The target was the head-tail adaptor protein from Micrococcaceae.

Target sequence: MIFHDRVTVKNPGGTDPKGYPLPDVILGTFPAQVNPIRSTESIERGVPPLMAYYRLVIGKTGGKQMSLKSKVIWHGRTFSIEGDMEQWRVNNRLHHYEATLKS

Starting binder: SEEDEEYFTPTDRAVNKAARFIPKFYADPKLRPLYIKASDAIIAEDYTKLTSTVIEIYIRSKQ

A model of the two together, with the target as the first chain:
């Protein structure tokens, strides 16, 4: 498995004891794959899509710390996760994670 | 993980060490603006700014 891309991942910071929002927490920068996914809208009319979709492939170090609330930063663009972080197993052993990113 | 370990660069490891260290001081409102500055530096890939900011956080955390 080849990880030639780099992504920065952050999670929500939550709130402090007085209820004020805390800044997001940077988890780090991780090797990854980020590949575009064809938009149904752009196929139909040649109109640019309203949203960009990408497929993330990320290893266990980053993937274990991610959730549906995580944000992924790639080439200065911030993406949210659509659907679930998908665990991928090889020989009944957790191998890596995948997810769909939307901007 | 073992599958991605060889793809982490020395820069990635330094950034991730900083990212793990910085939130330990997050509860201190006086240091919170410096944490935001460090986080923005990571996102901007401005490692000179990240390094100077992390040093400042460490120094002020000892006061």
């Amino acid at each position: 498995m080849i990880f030639h891309d780099r992504v920065t991942v952050k999670n929500p910071g939550g709130t402090d004891p007085k209820g004020y929002p805390l800044p997001d927490v940077i988890l780090g920068t991780f090797p990854a794959q980020v590949n575009p996914i064809r938009s149904t809208e752009s196929i139909e009319r040649g109109v640019p899509p309203l949203m960009a979709y990408y497929r993330l492939v990320i290893g266990k170090t980053g993937g274990k710390q991610m959730s549906l609330k995580s944000k992924v930063i790639w080439h200065g663009r911030t993406f949210s996760i659509e659907g679930d972080m998908e665990q991928w197993r090889v020989n009944n052993r957790l191998h890596h994670y995948e997810a769909t990113l939307k901007s | 993980s073992e599958e991605d370990e060889e793809y982490f660069t020395p820069t990635d490891r330094a950034v991730n060490k900083a990212a793990r260290f910085i939130p330990k001081f997050y509860a201190d409102p006086k240091l919170r603006p410096l944490y935001i500055k460090a986080s923005d530096a990571i996102i901007a890939e401005d490692y000179t700014k990240l390094t100077s900011t992390v040093i400042e956080i460490y120094i002020r955390s000892k006061q």

All structures and effects described here were predicted by a model, and none was tested experimentally.

The first candidate took the starting binder as its template and made the replacements R32V, I36Y and I42V in helix 2. R32 had lain against target L22 and P23, I36 against target P23, and I42 against target I26. The predicted outcome for binding was a large decline. V42 reached target T8, I26 and I73, and V32 and Y36 still met target P23. However, V32 missed target L22, and binder A19 and Y26 lost contacts, suggesting a looser fit. The template was unchanged.

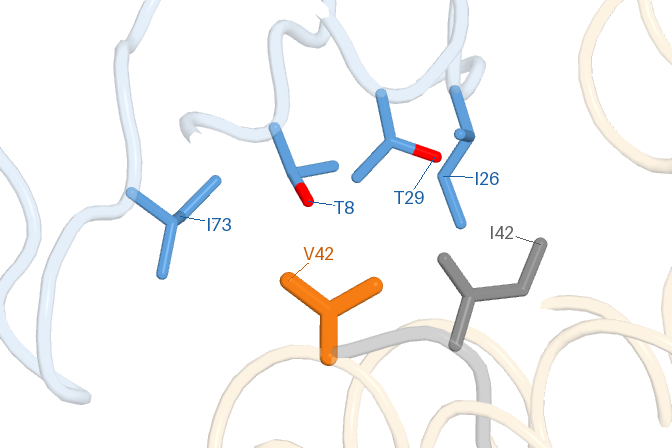
I42V beside target T8, I26, T29 and I73, with the old side chain gray, the new one orange and target residues blue. Dashes in these pictures mark polar contacts in a single prediction; a bond that most other predictions lack is treated as absent in the text.

The next candidate carried S1G, Y26A and I43V. S1 had touched target K60 and formed a backbone hydrogen bond with target T61. Y26 had rested on target L22 and P23, and I43 on target I26 and I73. Our model suggested that these replacements enhanced recognition of the target. G1 kept the backbone bond, V43 kept target I73, and A26 only grazed its neighbors. Contacts were shed, so they did not explain the gain. This candidate became the template.

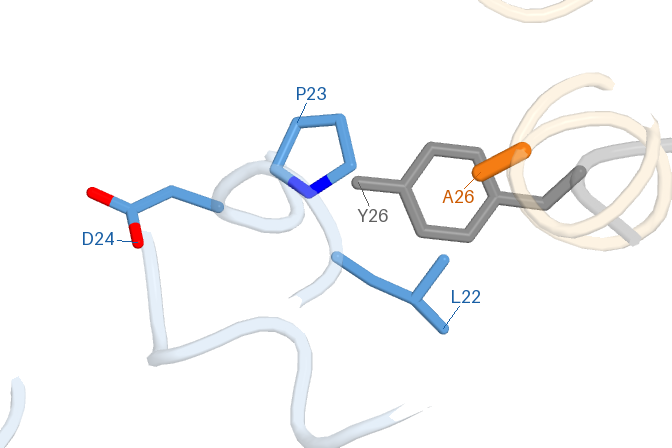
Y26A with target L22, P23 and D24.

E2G and P23S followed. E2 had only brushed target K60, while binder P23, in helix 1, had leaned on target V25. Predicted affinity improved. G2 remained marginal, but S23 hydrogen-bonded to the backbone of target I26. Binder Y35 gained a bond to that backbone too, and both Y35 and S39 settled against I26. Unlike proline, serine can donate hydrogen bonds, which may have helped secure this target strand. Both replacements joined the template.

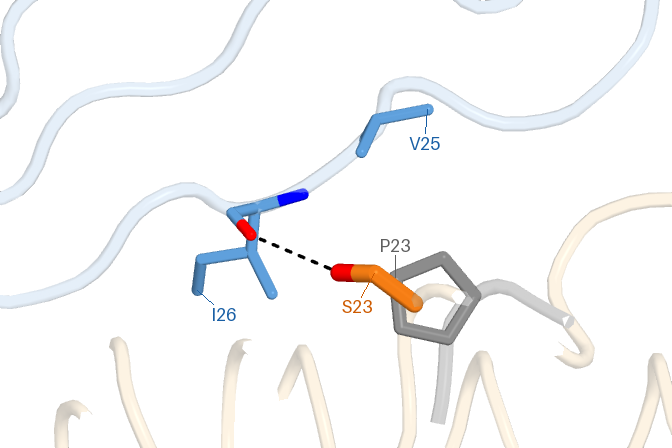
P23S with target V25 and I26.

Another candidate combined F8Q, N16I and V43Y. F8 had sat against target F30, P31 and T61, and V43 against target I73. N16 had touched target G28 and bonded to the backbone of target T29. The computed outcome was a steep decline in binding. Q8 retained only target P31, and I16 met target F30 but made no hydrogen bond. Y43 spread over target T8, I26 and I73, which apparently could not offset the lost ring and bond. The template stood.

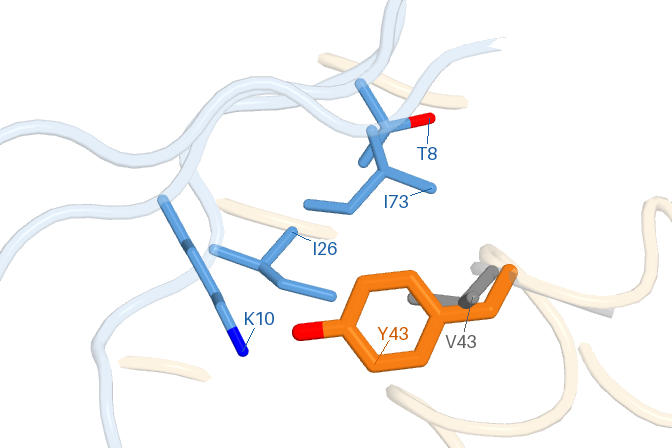
V43Y with target T8, K10, I26 and I73.

E3K and D12N each removed a negative charge. E3 had touched target F3 and H95, hydrogen-bonding to the latter, and D12 had formed a salt bridge with target R6. The model suggested that recognition was essentially unaffected. K3 found no lasting partner, whereas N12 hydrogen-bonded to target R6 and the backbone of target T29. A neutral amide seemed able to stand in for the salt bridge. The template was retained.

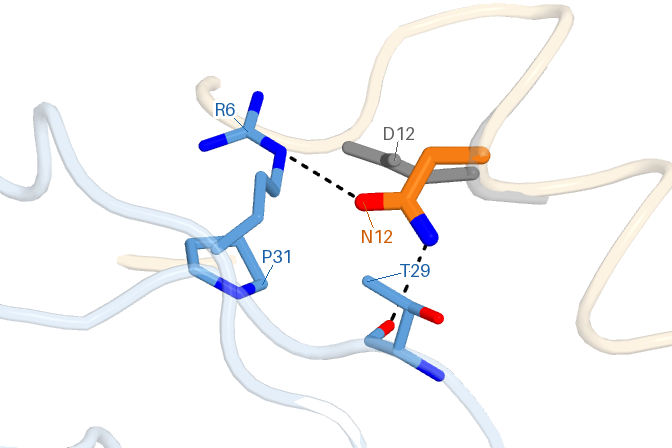
D12N with target R6, T29 and P31.

F8I was paired with A19L. F8 had covered target F30, P31 and T61, while A19 had skimmed target I26, L27 and G28. Predicted affinity was severely compromised, and the candidate was dropped. The model could not place the binder reliably, leaving no contacts to interpret. Branched isoleucine may have been a poor substitute for a flat ring, or leucine may have crowded the target strand.

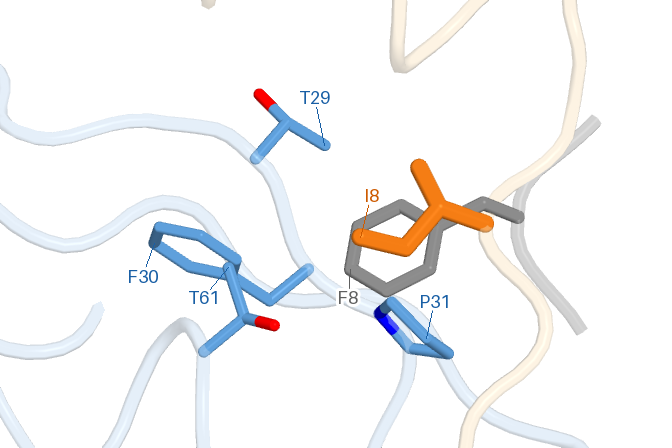
F8I with target T29, F30, P31 and T61.

I22F and R32T came next. I22 had rested on target I26, and R32 on target P23. The expected result was weaker binding. F22 and T32 kept those partners, but binder S23 lost its bond to the backbone of target I26, and binder Y35 no longer lay against that residue. The larger ring may have nudged them away. Neither replacement was kept.

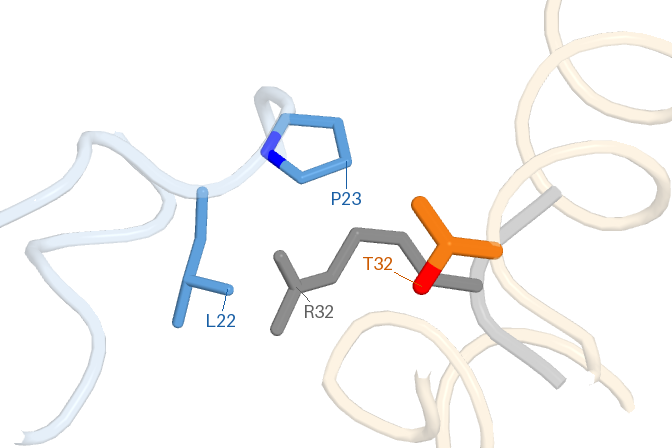
R32T with target L22 and P23.

Y7D, F8M and S23N were tried together. Y7 had lain against target I2, F3 and P31 and hydrogen-bonded to target M1 and R6. F8 had met target F30, P31 and T61, and S23 had bonded to target I26. In the model, the replacements greatly hindered recognition. N23 preserved its bond and D7 found the backbone of target F3, but D7 and M8 packed only against target P31. Losing both rings probably stripped away much of the nonpolar contact. The template stayed.

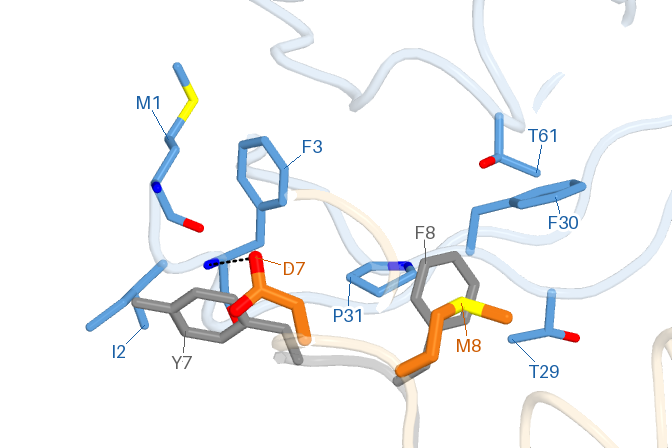
Y7D and F8M with target M1, I2, F3, T29, F30, P31 and T61.

A further candidate held F8H, A27N and Y35E. F8 had contacted target F30, P31 and T61, and A27 target L22. Y35 had lain on target P23 and I26 and bonded to the backbone of target D24 and I26. Modelled affinity fell sharply. H8 lost target F30, N27 scarcely reached target L22, and E35 had no stable contact. These polar side chains seemed ill suited to largely nonpolar surfaces, despite new bonds from binder E6. The candidate was set aside.

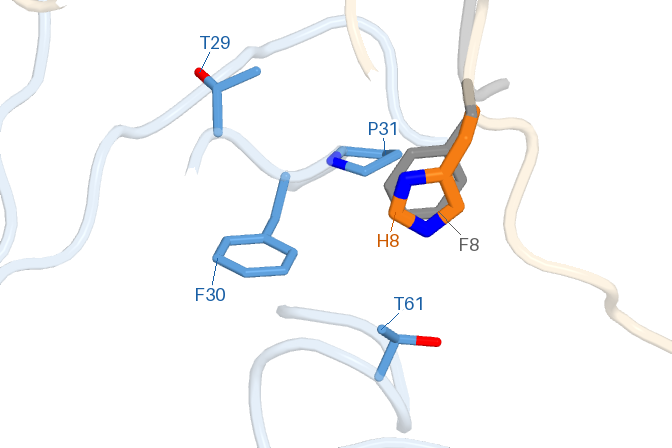
F8H with target T29, F30, P31 and T61.

D12A, A27D and R32E replaced the partners of target R6, L22 and P23, respectively. The predicted outcome was far weaker binding, so the template remained. No dependable pose emerged. Alanine could offer target R6 neither a salt bridge nor a side-chain hydrogen bond, and the two new carboxylates were probably unwelcome beside leucine and proline.

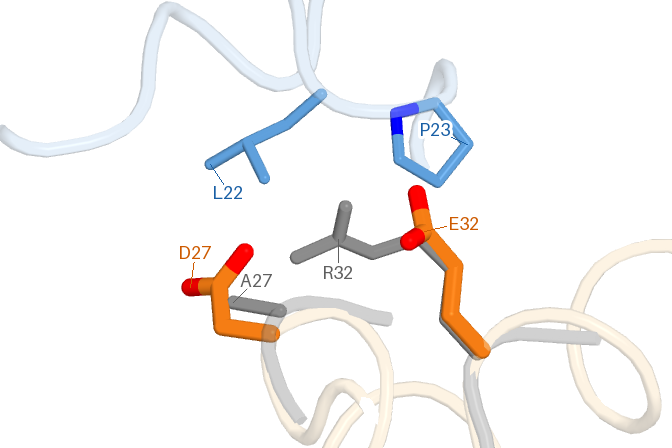
R32E and A27D, laid onto the template's pose, with target L22 and P23.

The following candidate had E3A and A26I. E3 had contacted target F3 and H95, and binder A26 had lightly touched target P23 and V25. Our model indicated little effect on recognition. A3 kept only target F3, again suggesting that the bond to H95 was dispensable. The new isoleucine packed against target P23 and V25, but binder S23 lost its hydrogen bond, so gains and losses may have cancelled. The template was left as it was.

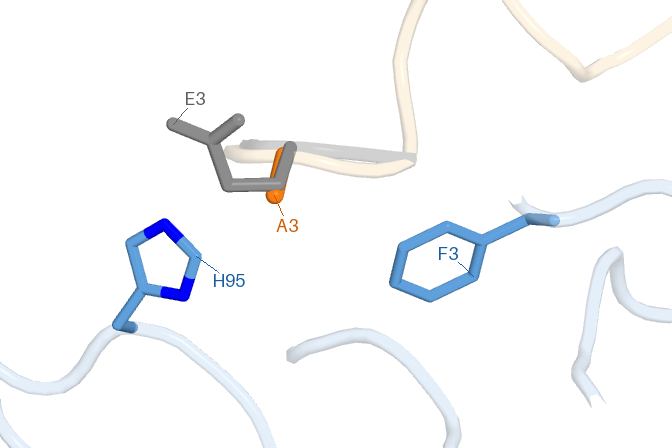
E3A with target F3 and H95.

D4W, Y7W and N16S formed the next set. D4 had touched target F3 and G59, Y7 had engaged target M1, I2, F3, R6 and P31, and N16 target G28 and T29. Predicted affinity was heavily compromised. W4 spread across target M1, F3, V57, H95 and H96, and S16 kept the bond to target T29. W7, however, made only glancing contact, suggesting that an aromatic ring alone could not reproduce tyrosine's fit. None was carried forward.

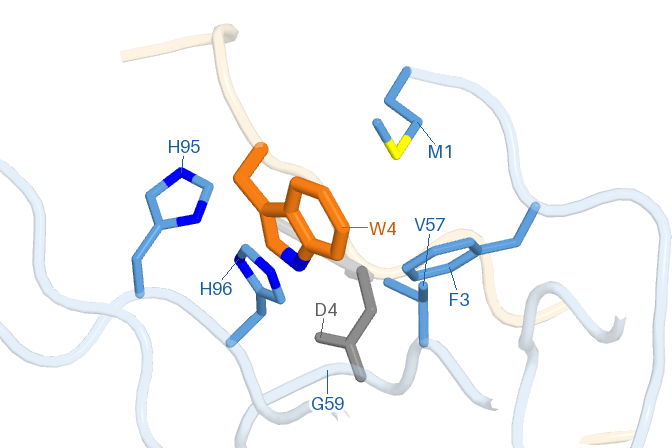
D4W, with the old binder laid onto the new pose, beside target M1, F3, V57, G59, H95 and H96.

D4L, I22E and I42S were then combined. D4 had adjoined target F3 and G59, while both isoleucines had pressed on target I26. The computed outcome for binding was a major decline, and the candidate was discarded. Its pose was too uncertain to read. Putting two polar side chains around target I26 plausibly removed its hydrophobic cover.

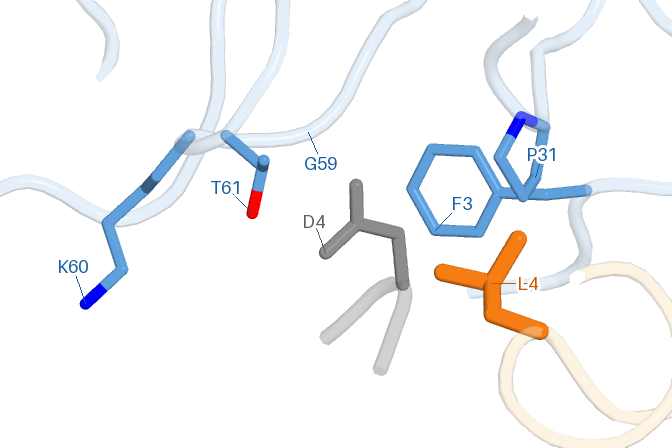
D4L, laid onto the template's pose, with target F3, P31, G59, K60 and T61.

A19W and S39T enlarged two residues near the same target strand. A19 had grazed target I26, L27 and G28, and S39 had touched target I26. The model suggested that recognition suffered badly. W19 and T39 both met target I26, but binder S23 lost its bond there, and binder Y35 and I42 lost their packing against it. The extra bulk probably wedged the surfaces apart. The template did not change.

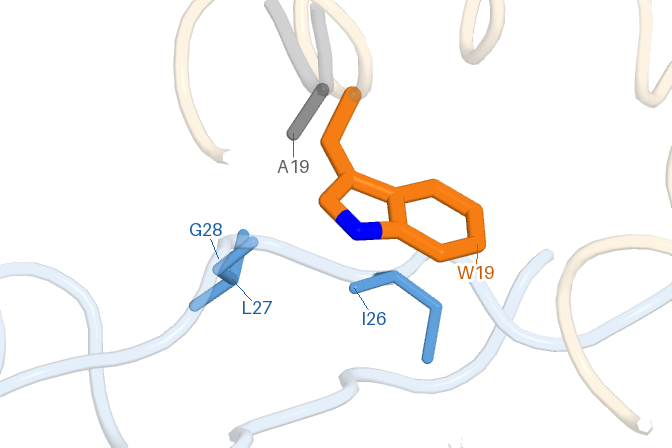
A19W with target I26, L27 and G28.

D4L returned with Y35M and I42V. D4 had touched target F3 and G59, Y35 had engaged target P23, D24 and I26, and I42 had rested on target I26. Expected affinity was reduced. L4 reached target M1, F3, H95 and H96, so this replacement did not by itself prevent docking. M35 kept only target P23, and V42 made slight contact at best. The lost tyrosine bonds and thinner packing probably outweighed the additions. The template was kept.

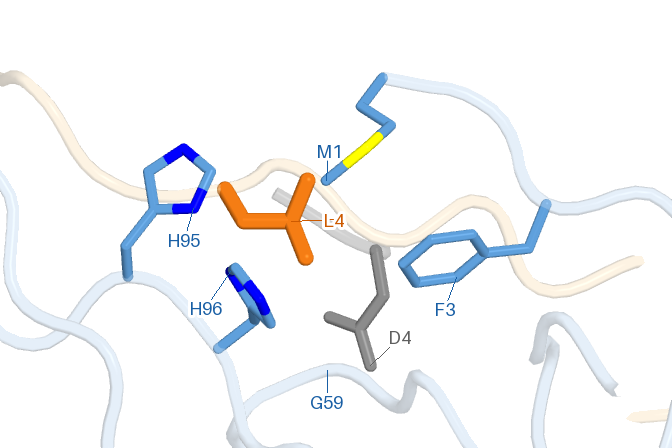
D4L, with the old binder laid onto the new pose, beside target M1, F3, G59, H95 and H96.

F8E and V43L altered the residues facing target F30, P31 and T61 and target I73, respectively. Binding was predicted to decline greatly. L43 added target T8 and I26, but E8 hardly touched target P31, and binder Y7 and S23 each lost a hydrogen bond. A carboxylate was probably a poor match for the nonpolar patch that phenylalanine had covered. Both replacements were dropped.

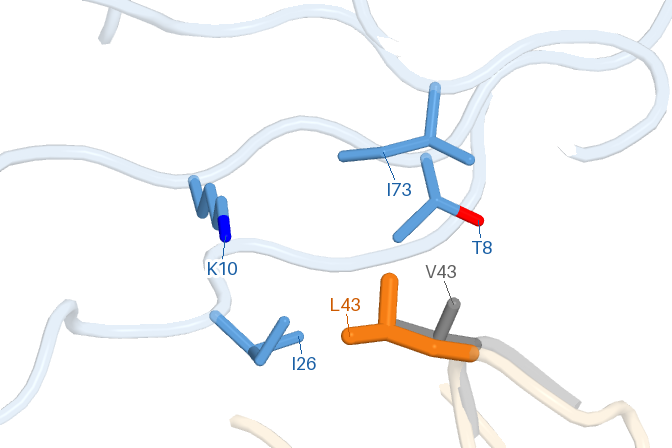
V43L with target T8, K10, I26 and I73.

Another candidate contained D4S, A19E and Y35F. D4 had met target F3 and G59, A19 had sat close to target I26 through G28, and Y35 had bonded to the backbone of target D24 and I26. Our model suggested much poorer recognition and gave no trustworthy pose. Phenylalanine lacked the hydroxyl for such bonds, and glutamate may have forced a charge into a tight space. The template stood.

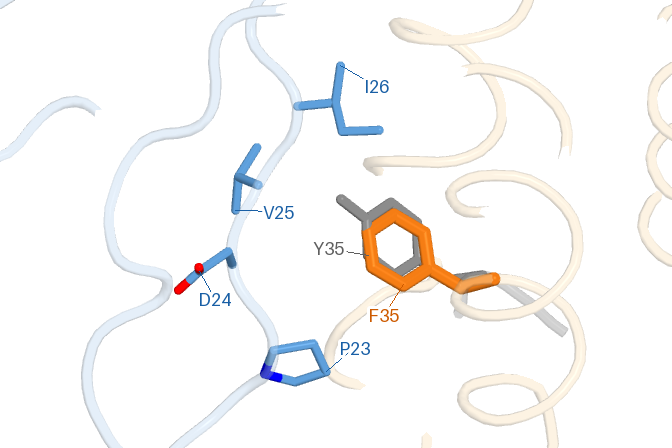
Y35F with target P23, D24, V25 and I26.

S23T and Y35N changed two residues that had hydrogen-bonded to the backbone of target I26, with Y35 also engaging target P23 and D24. Predicted affinity was compromised. T23 leaned on target V25 and N35 only brushed target P23, with neither making a bond. Being polar was apparently not enough without the right reach and shape. Neither entered the template.

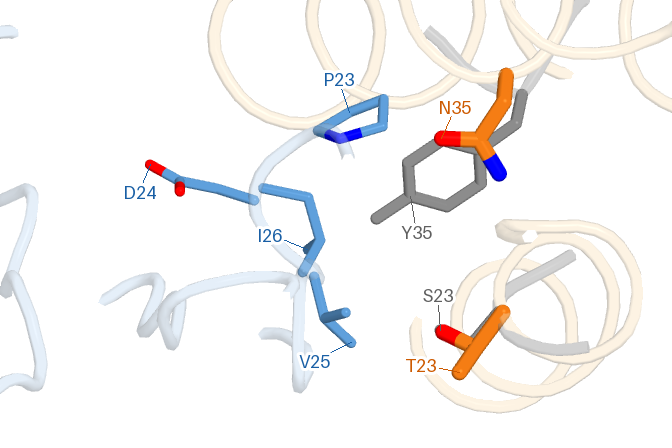
Y35N and S23T with target P23, D24, V25 and I26.

Y7M, N16L and A19I introduced three aliphatic side chains. Y7 had engaged target M1, I2, F3, R6 and P31, N16 had bonded to target T29, and A19 had skimmed target I26 through G28. The modelled outcome for binding was a large decline. The binder shifted, bringing L16 to target V57 and H96 and I19 to target W88 and V90, while M7 only grazed target P31. The lost hydrogen bonds may have been what held it in register. The candidate was not kept.

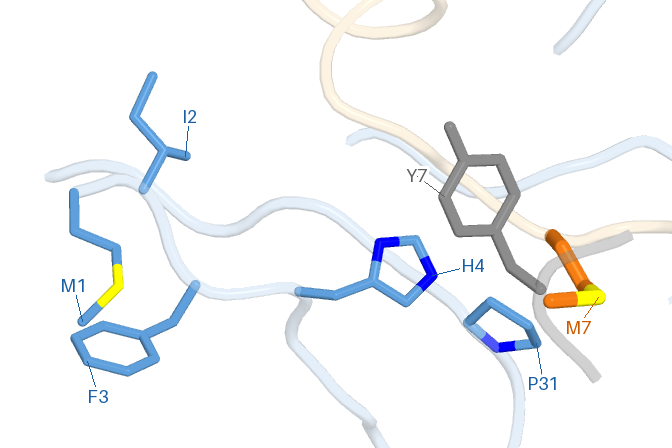
Y7M with target M1, I2, F3, H4 and P31.

The best design was the third candidate, carrying S1G, E2G, P23S, Y26A and I43V. It was predicted to bind far better than the starting binder, with a confidently modelled interface.

Final binder: GGEDEEYFTPTDRAVNKAARFISKFAADPKLRPLYIKASDAIVAEDYTKLTSTVIEIYIRSKQ

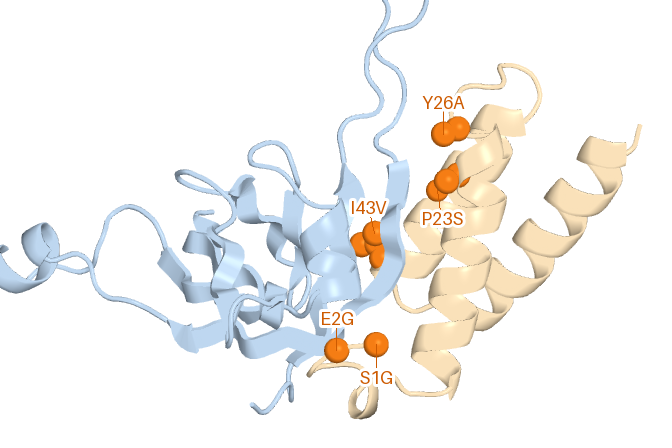
The whole final complex, with the target pale blue, the binder pale orange and side chains that differ from the start as orange spheres.

The predictions favored two anchoring regions, although replacements always came in groups and individual roles remained inferences. In the first, binder Y7 and F8 covered target I2, F3, F30 and P31, and every candidate that replaced either fared much worse. Nearby, the model favored a hydrogen-bonding partner for target R6 at position 12, either aspartate or asparagine, and N16 against the backbone of target T29.

In the second region, binder S23 and Y35 bonded to the target backbone at I26, with Y35 also reaching D24. Binder I22, S39 and I42 surrounded target I26, V43 met target I73, and A27, R32 and I36 lined target L22 and P23. Positions 3 and 26 appeared tolerant. The predictions argued against enlarging A19, replacing Y35, putting charge in place of the nonpolar contacts, or adding bulk at the expense of hydrogen bonds to the target backbone.